The target was the YmaF family protein from Eubacteriales.

Target sequence: MYTKPYDCRKQKHVHEITGSTKIFNECDDCHNHRFCTVSGEAIYTNDKRDHFHEVKFHTDFSDEHFHEFCGKTSGAINVGNGKHVHFLKDFTEEEDGHKHEFQVATVIESPIDFKKH

Starting nanobody, numbered sequentially rather than by an antibody scheme: QVQLVESGGGLAQAGGSLRLSCAASGRTSSIILYAWFRQPPGKEREFVAAGDYDMRQTYYADSVKGRFTISRDNAKNTVYLQMNSLKPEDTAVYYCAAYVYYYYDDSDYNVYWGQGTQVTVSS

Here is the predicted structure of the unmutated complex.
Amino acid sequence: MYTKPYDCRKQKHVHEITGSTKIFNECDDCHNHRFCTVSGEAIYTNDKRDHFHEVKFHTDFSDEHFHEFCGKTSGAINVGNGKHVHFLKDFTEEEDGHKHEFQVATVIESPIDFKKH
Amino acid sequence: QVQLVESGGGLAQAGGSLRLSCAASGRTSSIILYAWFRQPPGKEREFVAAGDYDMRQTYYADSVKGRFTISRDNAKNTVYLQMNSLKPEDTAVYYCAAYVYYYYDDSDYNVYWGQGTQVTVSS
Repeated sequence: MYTKPYDCRKQKHVHEITGSTKIFNECDDCHNHRFCTVSGEAIYTNDKRDHFHEVKFHTDFSDEHFHEFCGKTSGAINVGNGKHVHFLKDFTEEEDGHKHEFQVATVIESPIDFKKH
Repeated sequence: QVQLVESGGGLAQAGGSLRLSCAASGRTSSIILYAWFRQPPGKEREFVAAGDYDMRQTYYADSVKGRFTISRDNAKNTVYLQMNSLKPEDTAVYYCAAYVYYYYDDSDYNVYWGQGTQVTVSS
């Protein structure tokens, strides 16, 4: 059936991302943060054989602060049925004298690619 | 930097169950996703199941949904594939894979493979 073979623009898909930072635990300060965001659209590698997504979020407000993050995912990882996810492992930006490490896999792509019949 | 050893394969009857184990060693803190693949006789390797490190998100091939479950033992660095309601078409060499992503390599990840374990399901 039909696809759109000549669309040289960005892919129209994004990935939802939900996660928690690792616990920061020094003295009487023990906490973590949560985040929920949506990636940017696909950015292809120079050889166009893979892609990644930009990610930007701020965490929930917890322990009287929040953290920000700006970065990008790994390349695509196929997980069956023509679907894929991405990885991200990094640190939040510093706030209140510390950072939080986090690691997350995205949800599969959304929306699912349209195929004409 | 990551080593994977599968075990638990063997002979089962149709309708039976097996549980595969994949023990990870080395730099396991960098693993983000585990997967199981299989290679049936005379066919290409095919995806079976995957789960992120915490097993909060799991994915299954349509042919195994509802019958197979991927899980992880937090204490042992061991990933499992519980295979129930086995069918002769599940006969294959099963491979464990671990996906490793580092902070500063934004376009690539490494995949480490085990040596495989044979599963044979008879009628």

All structures and outcomes below were computed, and none was confirmed by experiment.

## Candidate 1: positions 53 and 103

With p.Tyr53Trp and p.Tyr103Gly, the nanobody was predicted to bind better than the starting design. In CDR2, Tyr53 had only grazed target Gln103, whereas the larger tryptophan packed against it. In CDR3, Tyr103 had rested on target Lys89, Asp90 and Phe91 and hydrogen-bonded to Glu101; glycine merely brushed Lys89. Binder Ile32 and Tyr104 gained packing on target Val104 and Asp90, respectively, so the loops may have settled differently. Neither substitution could be credited alone, and both entered the reference, the best design so far.

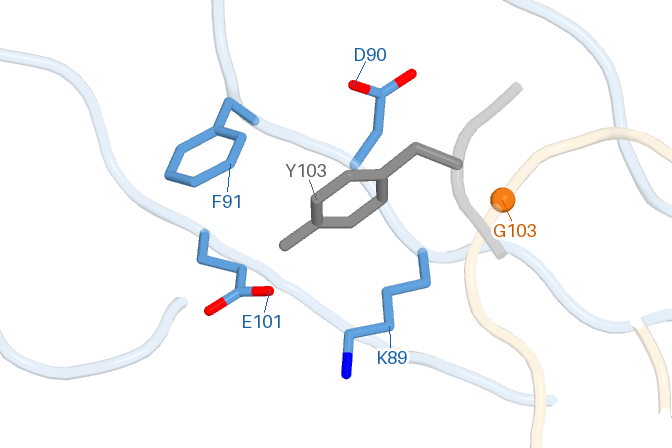
Binder p.Tyr103Gly near target Lys89, Asp90, Phe91 and Glu101, with the old side chain gray, the new residue orange and the target blue. These views use one predicted model apiece and draw its polar contacts as dashes; the text follows the consensus of the predictions, so the two can differ.

## Candidate 2: position 104

The CDR3 substitution p.Tyr104His ranked higher. Tyrosine had simply packed on target Asp90. Histidine kept that packing, added a hydrogen bond to Asp90 and formed a backbone-to-backbone hydrogen bond with target Lys89. A compact polar ring probably suited the acidic neighbor and let the main chains meet. This became the reference.

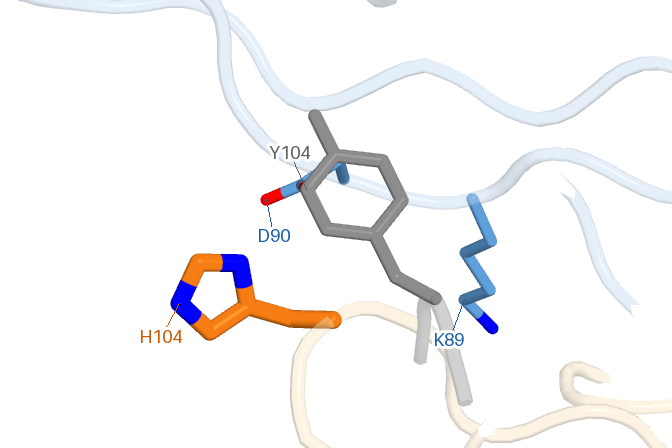
Binder p.Tyr104His beside target Lys89 and Asp90, with the old binder laid onto the new pose.

## Candidate 3: position 107

Introducing p.Ser107Asp left the ranking essentially unchanged. This CDR3 serine had only skimmed target Ser74 and Gly75, and aspartate made no lasting contact, suggesting that the position contributed little. The reference kept serine.

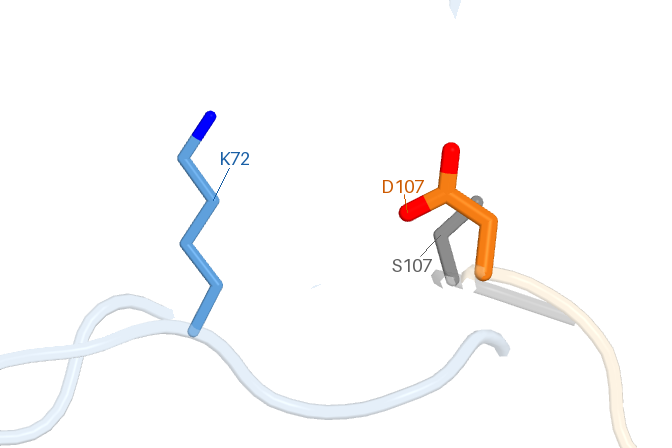
Binder p.Ser107Asp with target Lys72.

## Candidate 4: positions 30 and 59

Together, p.Ser30Ala and p.Tyr59Thr were strongly disfavored by the calculation. The model could not place this binder reliably. Ser30 in CDR1 had hardly reached target Lys89, but Tyr59 in CDR2 had covered target Val79, Val85 and Ile108. Shrinking that ring over a hydrophobic patch was the likelier, though unproven, cause. Both were dropped.

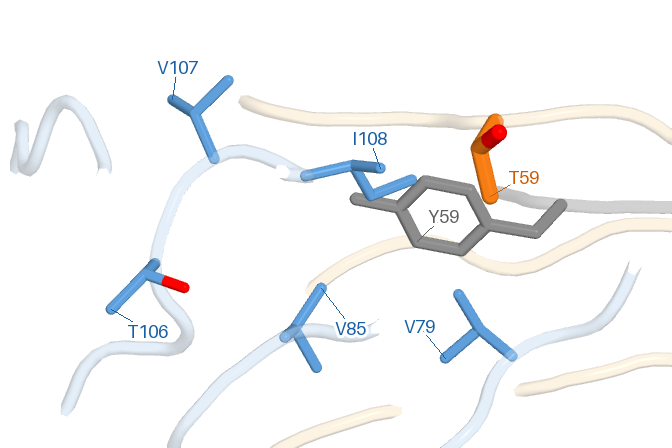
Binder p.Tyr59Thr with target Val79, Val85 and Thr106 to Ile108.

## Candidate 5: positions 56 and 99

Combining p.Arg56Val with p.Tyr99Arg made the nanobody much less likely to bind, by the model. No dependable pose emerged. Arg56 in CDR2 had lain at the fringe, near target Thr18 and Gly19, while Tyr99 in CDR3 had packed on target Ile77 and Phe87. A charge against those nonpolar residues could explain the drop, although the substitutions were not separated. Neither was kept.

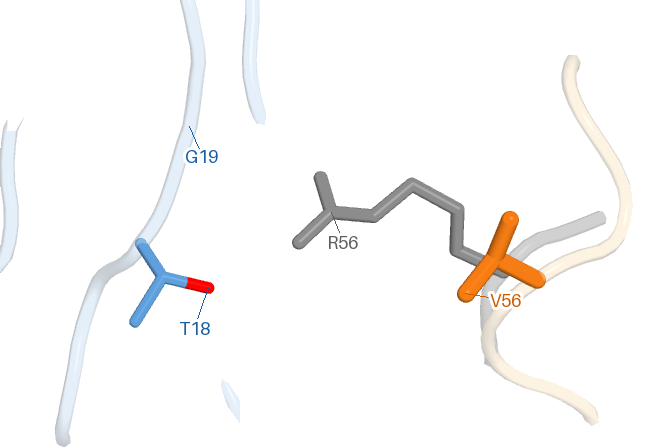
Binder p.Arg56Val near target Thr18 and Gly19, with the variant laid onto the reference pose.

## Candidate 6: positions 56 and 103

The pair p.Arg56Ser and p.Gly103Tyr ranked far lower and was discarded. Serine lost arginine's faint contact with target Thr18 and Gly19. The restored tyrosine packed on target Lys89 and Phe91, but binder Tyr109 came away from target Phe87. Bulk at 103 may have shifted CDR3, though losing Arg56 could also have mattered.

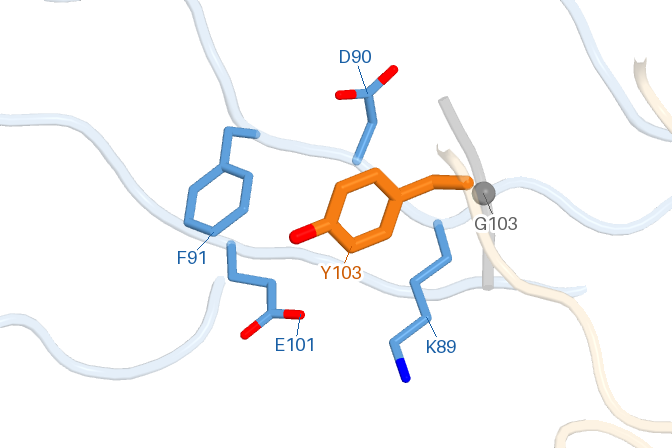
Binder p.Gly103Tyr with target Lys89, Asp90, Phe91 and Glu101.

## Candidate 7: positions 57 and 103

A candidate carrying p.Gln57Lys and p.Gly103Lys was predicted to bind much worse. Its placement on the target was uncertain. Gln57 in CDR2 had hydrogen-bonded to the backbone of target Ala105 and packed on Val107, while Gly103 had sat just beside target Lys89. Losing the amide or bringing two positive charges together might each have hurt. The reference stood.

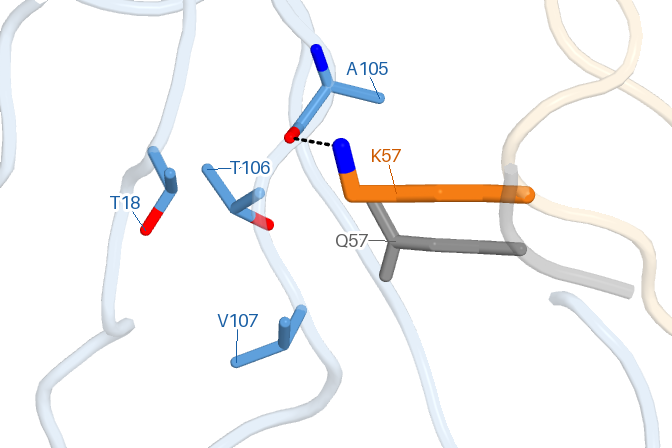
Binder p.Gln57Lys with target Thr18, Ala105, Thr106 and Val107.

## Candidate 8: position 101

The calculation heavily disfavored p.Tyr101Phe in CDR3. Phenylalanine packed on the same target residues as tyrosine, Ser74, Phe87, Leu88 and Lys89, so the contacts did not explain the result. Since only the hydroxyl had been removed, that group appeared to matter. Tyrosine stayed.

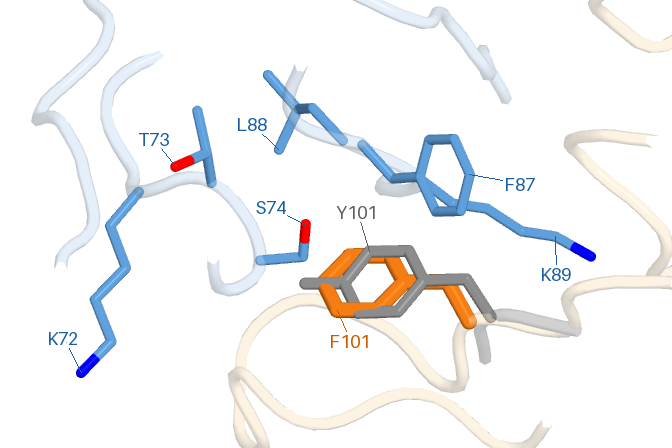
Binder p.Tyr101Phe among target Ser74, Phe87, Leu88 and Lys89.

## Candidate 9: positions 59 and 101

With p.Tyr59Pro and p.Tyr101Leu, the design ranked far below the reference. It had no convincing pose. One tyrosine had covered target Val79, Val85 and Ile108, and the other Ser74 and Phe87 to Lys89. Both rings were now gone, and proline may also have distorted the binder's backbone. Neither substitution was retained.

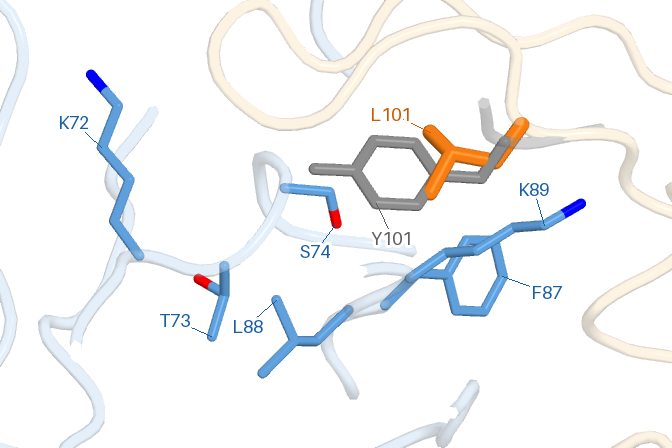
Binder p.Tyr101Leu among target Ser74, Phe87, Leu88 and Lys89.

## Candidate 10: position 33

By the model, p.Leu33Arg in CDR1 was far less likely to bind. Leucine had packed against target Phe87, and with arginine no reliable complex was found. The site probably called for a compact nonpolar side chain rather than a long charged one. Leucine remained.

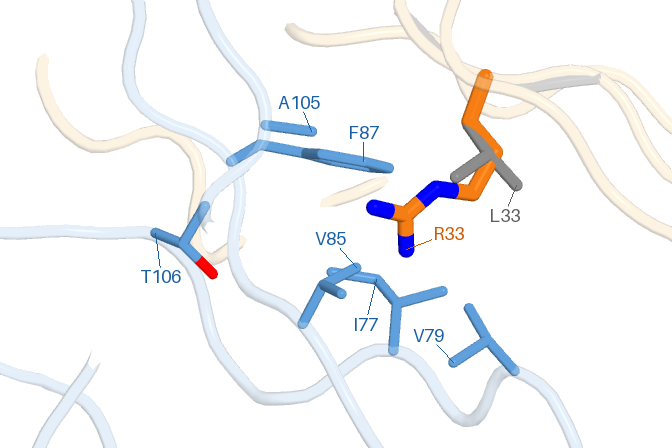
Binder p.Leu33Arg near target Ile77, Val85 and Phe87, with the variant laid onto the reference pose.

## Candidate 11: position 103

On its own, p.Gly103Ala ranked lower. Like glycine, alanine scarcely met target Lys89, but binder Ile32 lost its packing on target Val104. That even a methyl group carried a cost suggested that the loop relied on glycine's small size or backbone freedom, in keeping with the tyrosine and lysine candidates. Glycine was kept.

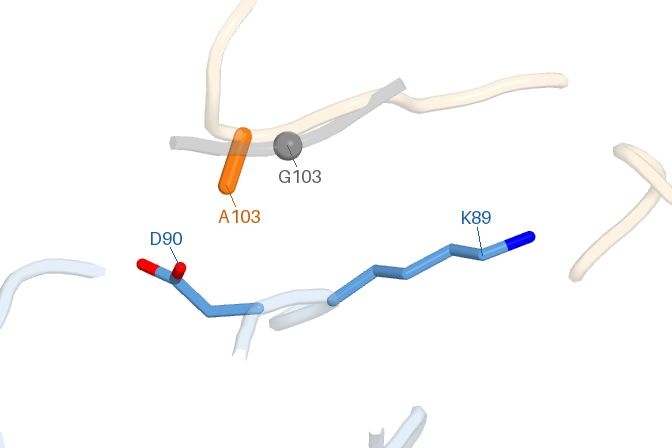
Binder p.Gly103Ala beside target Lys89 and Asp90.

## Candidate 12: position 101

Much worse binding was predicted for p.Tyr101Asn, which was rejected. Where tyrosine had spanned target Ser74 and Phe87 to Lys89, asparagine gave no trustworthy pose. Taken with the phenylalanine result, this implied that neither a ring nor a short polar group sufficed alone.

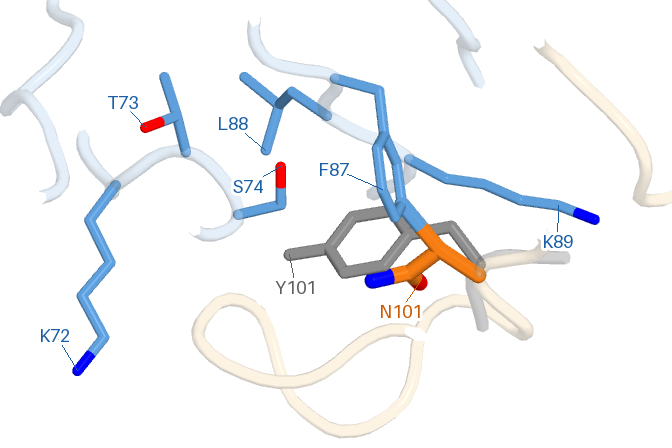
Binder p.Tyr101Asn among target Ser74, Phe87, Leu88 and Lys89.

## Candidate 13: positions 33 and 101

Pairing p.Leu33Gln with p.Tyr101Asn was also strongly disfavored. Both original side chains had packed on target Phe87, and with two amides in their place the pose was unresolved. Asparagine alone had already caused a large drop, so glutamine's share could not be judged. Neither went forward.

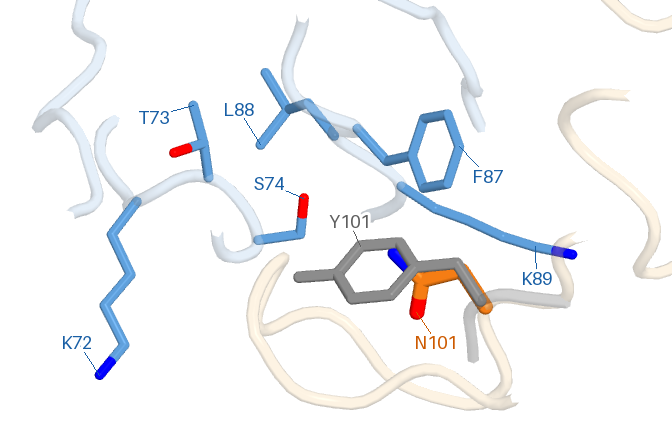
Binder p.Tyr101Asn near target Ser74 and Phe87 to Lys89, with the variant laid onto the reference pose.

## Candidate 14: position 104

The substitution p.His104Ile was predicted to bind worse. Histidine's hydrogen bonds to target Lys89 and Asp90 disappeared along with its packing, and isoleucine held no stable contact. A branched hydrocarbon was presumably a poor partner for a carboxylate. The reference retained histidine.

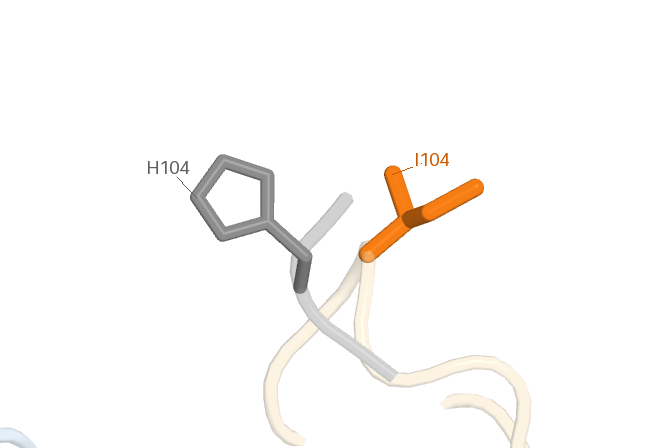
Binder p.His104Ile, with the old binder laid onto the new pose and no target residue close enough to draw.

## Candidate 15: position 52

In CDR2, p.Asp52Leu was favored by the calculation. Aspartate had made only glancing contact with target Ala105, whereas leucine packed on it, probably a better match for that nonpolar surface. Binder Trp53 gained target Val104 as binder Ile32 lost it, binder Tyr109 traded target Phe87 for Ala76, and binder Tyr59 left target Ile108. This candidate became the reference.

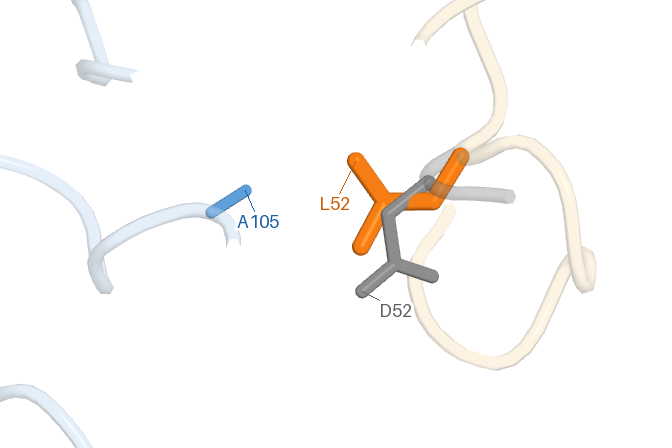
Binder p.Asp52Leu beside target Ala105.

## Candidate 16: positions 34 and 109

Adding p.Tyr34Trp and p.Tyr109Ile made the design more likely to bind, by the model. Neither aromatic at CDR1 position 34 touched the target consistently. In CDR3, Tyr109 had packed on target Gly75, Ala76 and Ile77 and hydrogen-bonded to the Ala76 backbone; isoleucine gave up that bond and packed on Ser74 and Ile77. Binder Leu52 also reached target Phe87. A closer nonpolar fit may have helped, but the two substitutions were not tried separately. Both were kept.

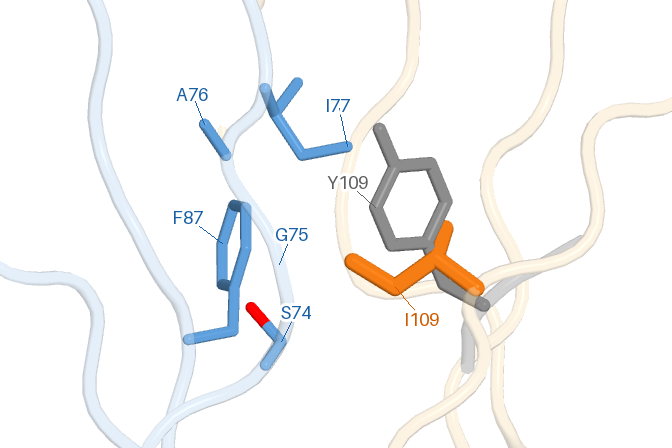
Binder p.Tyr109Ile with target Ser74 to Ile77 and Phe87.

## The resulting design

Candidate 16 was the best overall, ranking far above the start with a confidently modelled interface. It carried p.Tyr34Trp, p.Asp52Leu, p.Tyr53Trp, p.Tyr103Gly, p.Tyr104His and p.Tyr109Ile.

Final sequence: QVQLVESGGGLAQAGGSLRLSCAASGRTSSIILWAWFRQPPGKEREFVAAGLWDMRQTYYADSVKGRFTISRDNAKNTVYLQMNSLKPEDTAVYYCAAYVYYGHDDSDINVYWGQGTQVTVSS

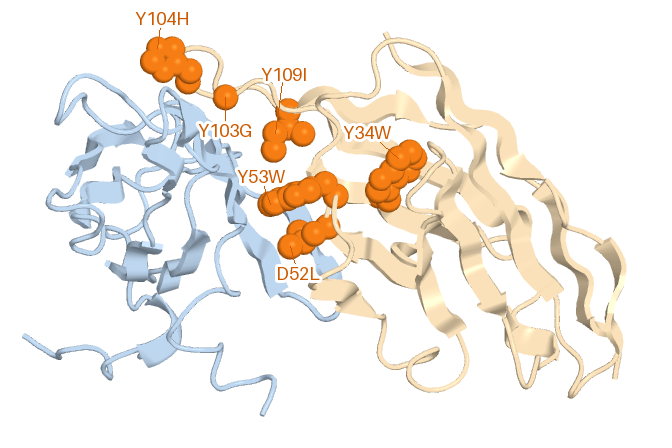
The final complex, with the target pale blue, the binder pale orange and side chains differing from the start as orange spheres.

The predictions favored nonpolar coverage of the target's strands. Target Phe87 was the hub, contacted by binder Ile32, Leu33, Leu52, Trp53 and Tyr101, with Leu52 and Trp53 extending over target Gln103 to Ala105. Binder Phe47 and Tyr59 covered target Val79, and binder Tyr99 and Ile109 covered target Ile77.

Polar groups were favored where they had partners. Binder His104 bonded to target Asp90 and the Lys89 backbone, and framework Tyr60 and Asp62 bonded to target Asn81. Binder position 101 preferred tyrosine, whose hydroxyl reached the target Ser74 backbone in the final model, a possible reason why phenylalanine fell short.

The calculation argued against replacing binder Tyr101, placing charge at 33 or 52, putting an aliphatic residue at 104, or adding a side chain at 103. Removing the rings at 59 and 99, or replacing Arg56 or Gln57, also looked risky, though that evidence came only from paired substitutions.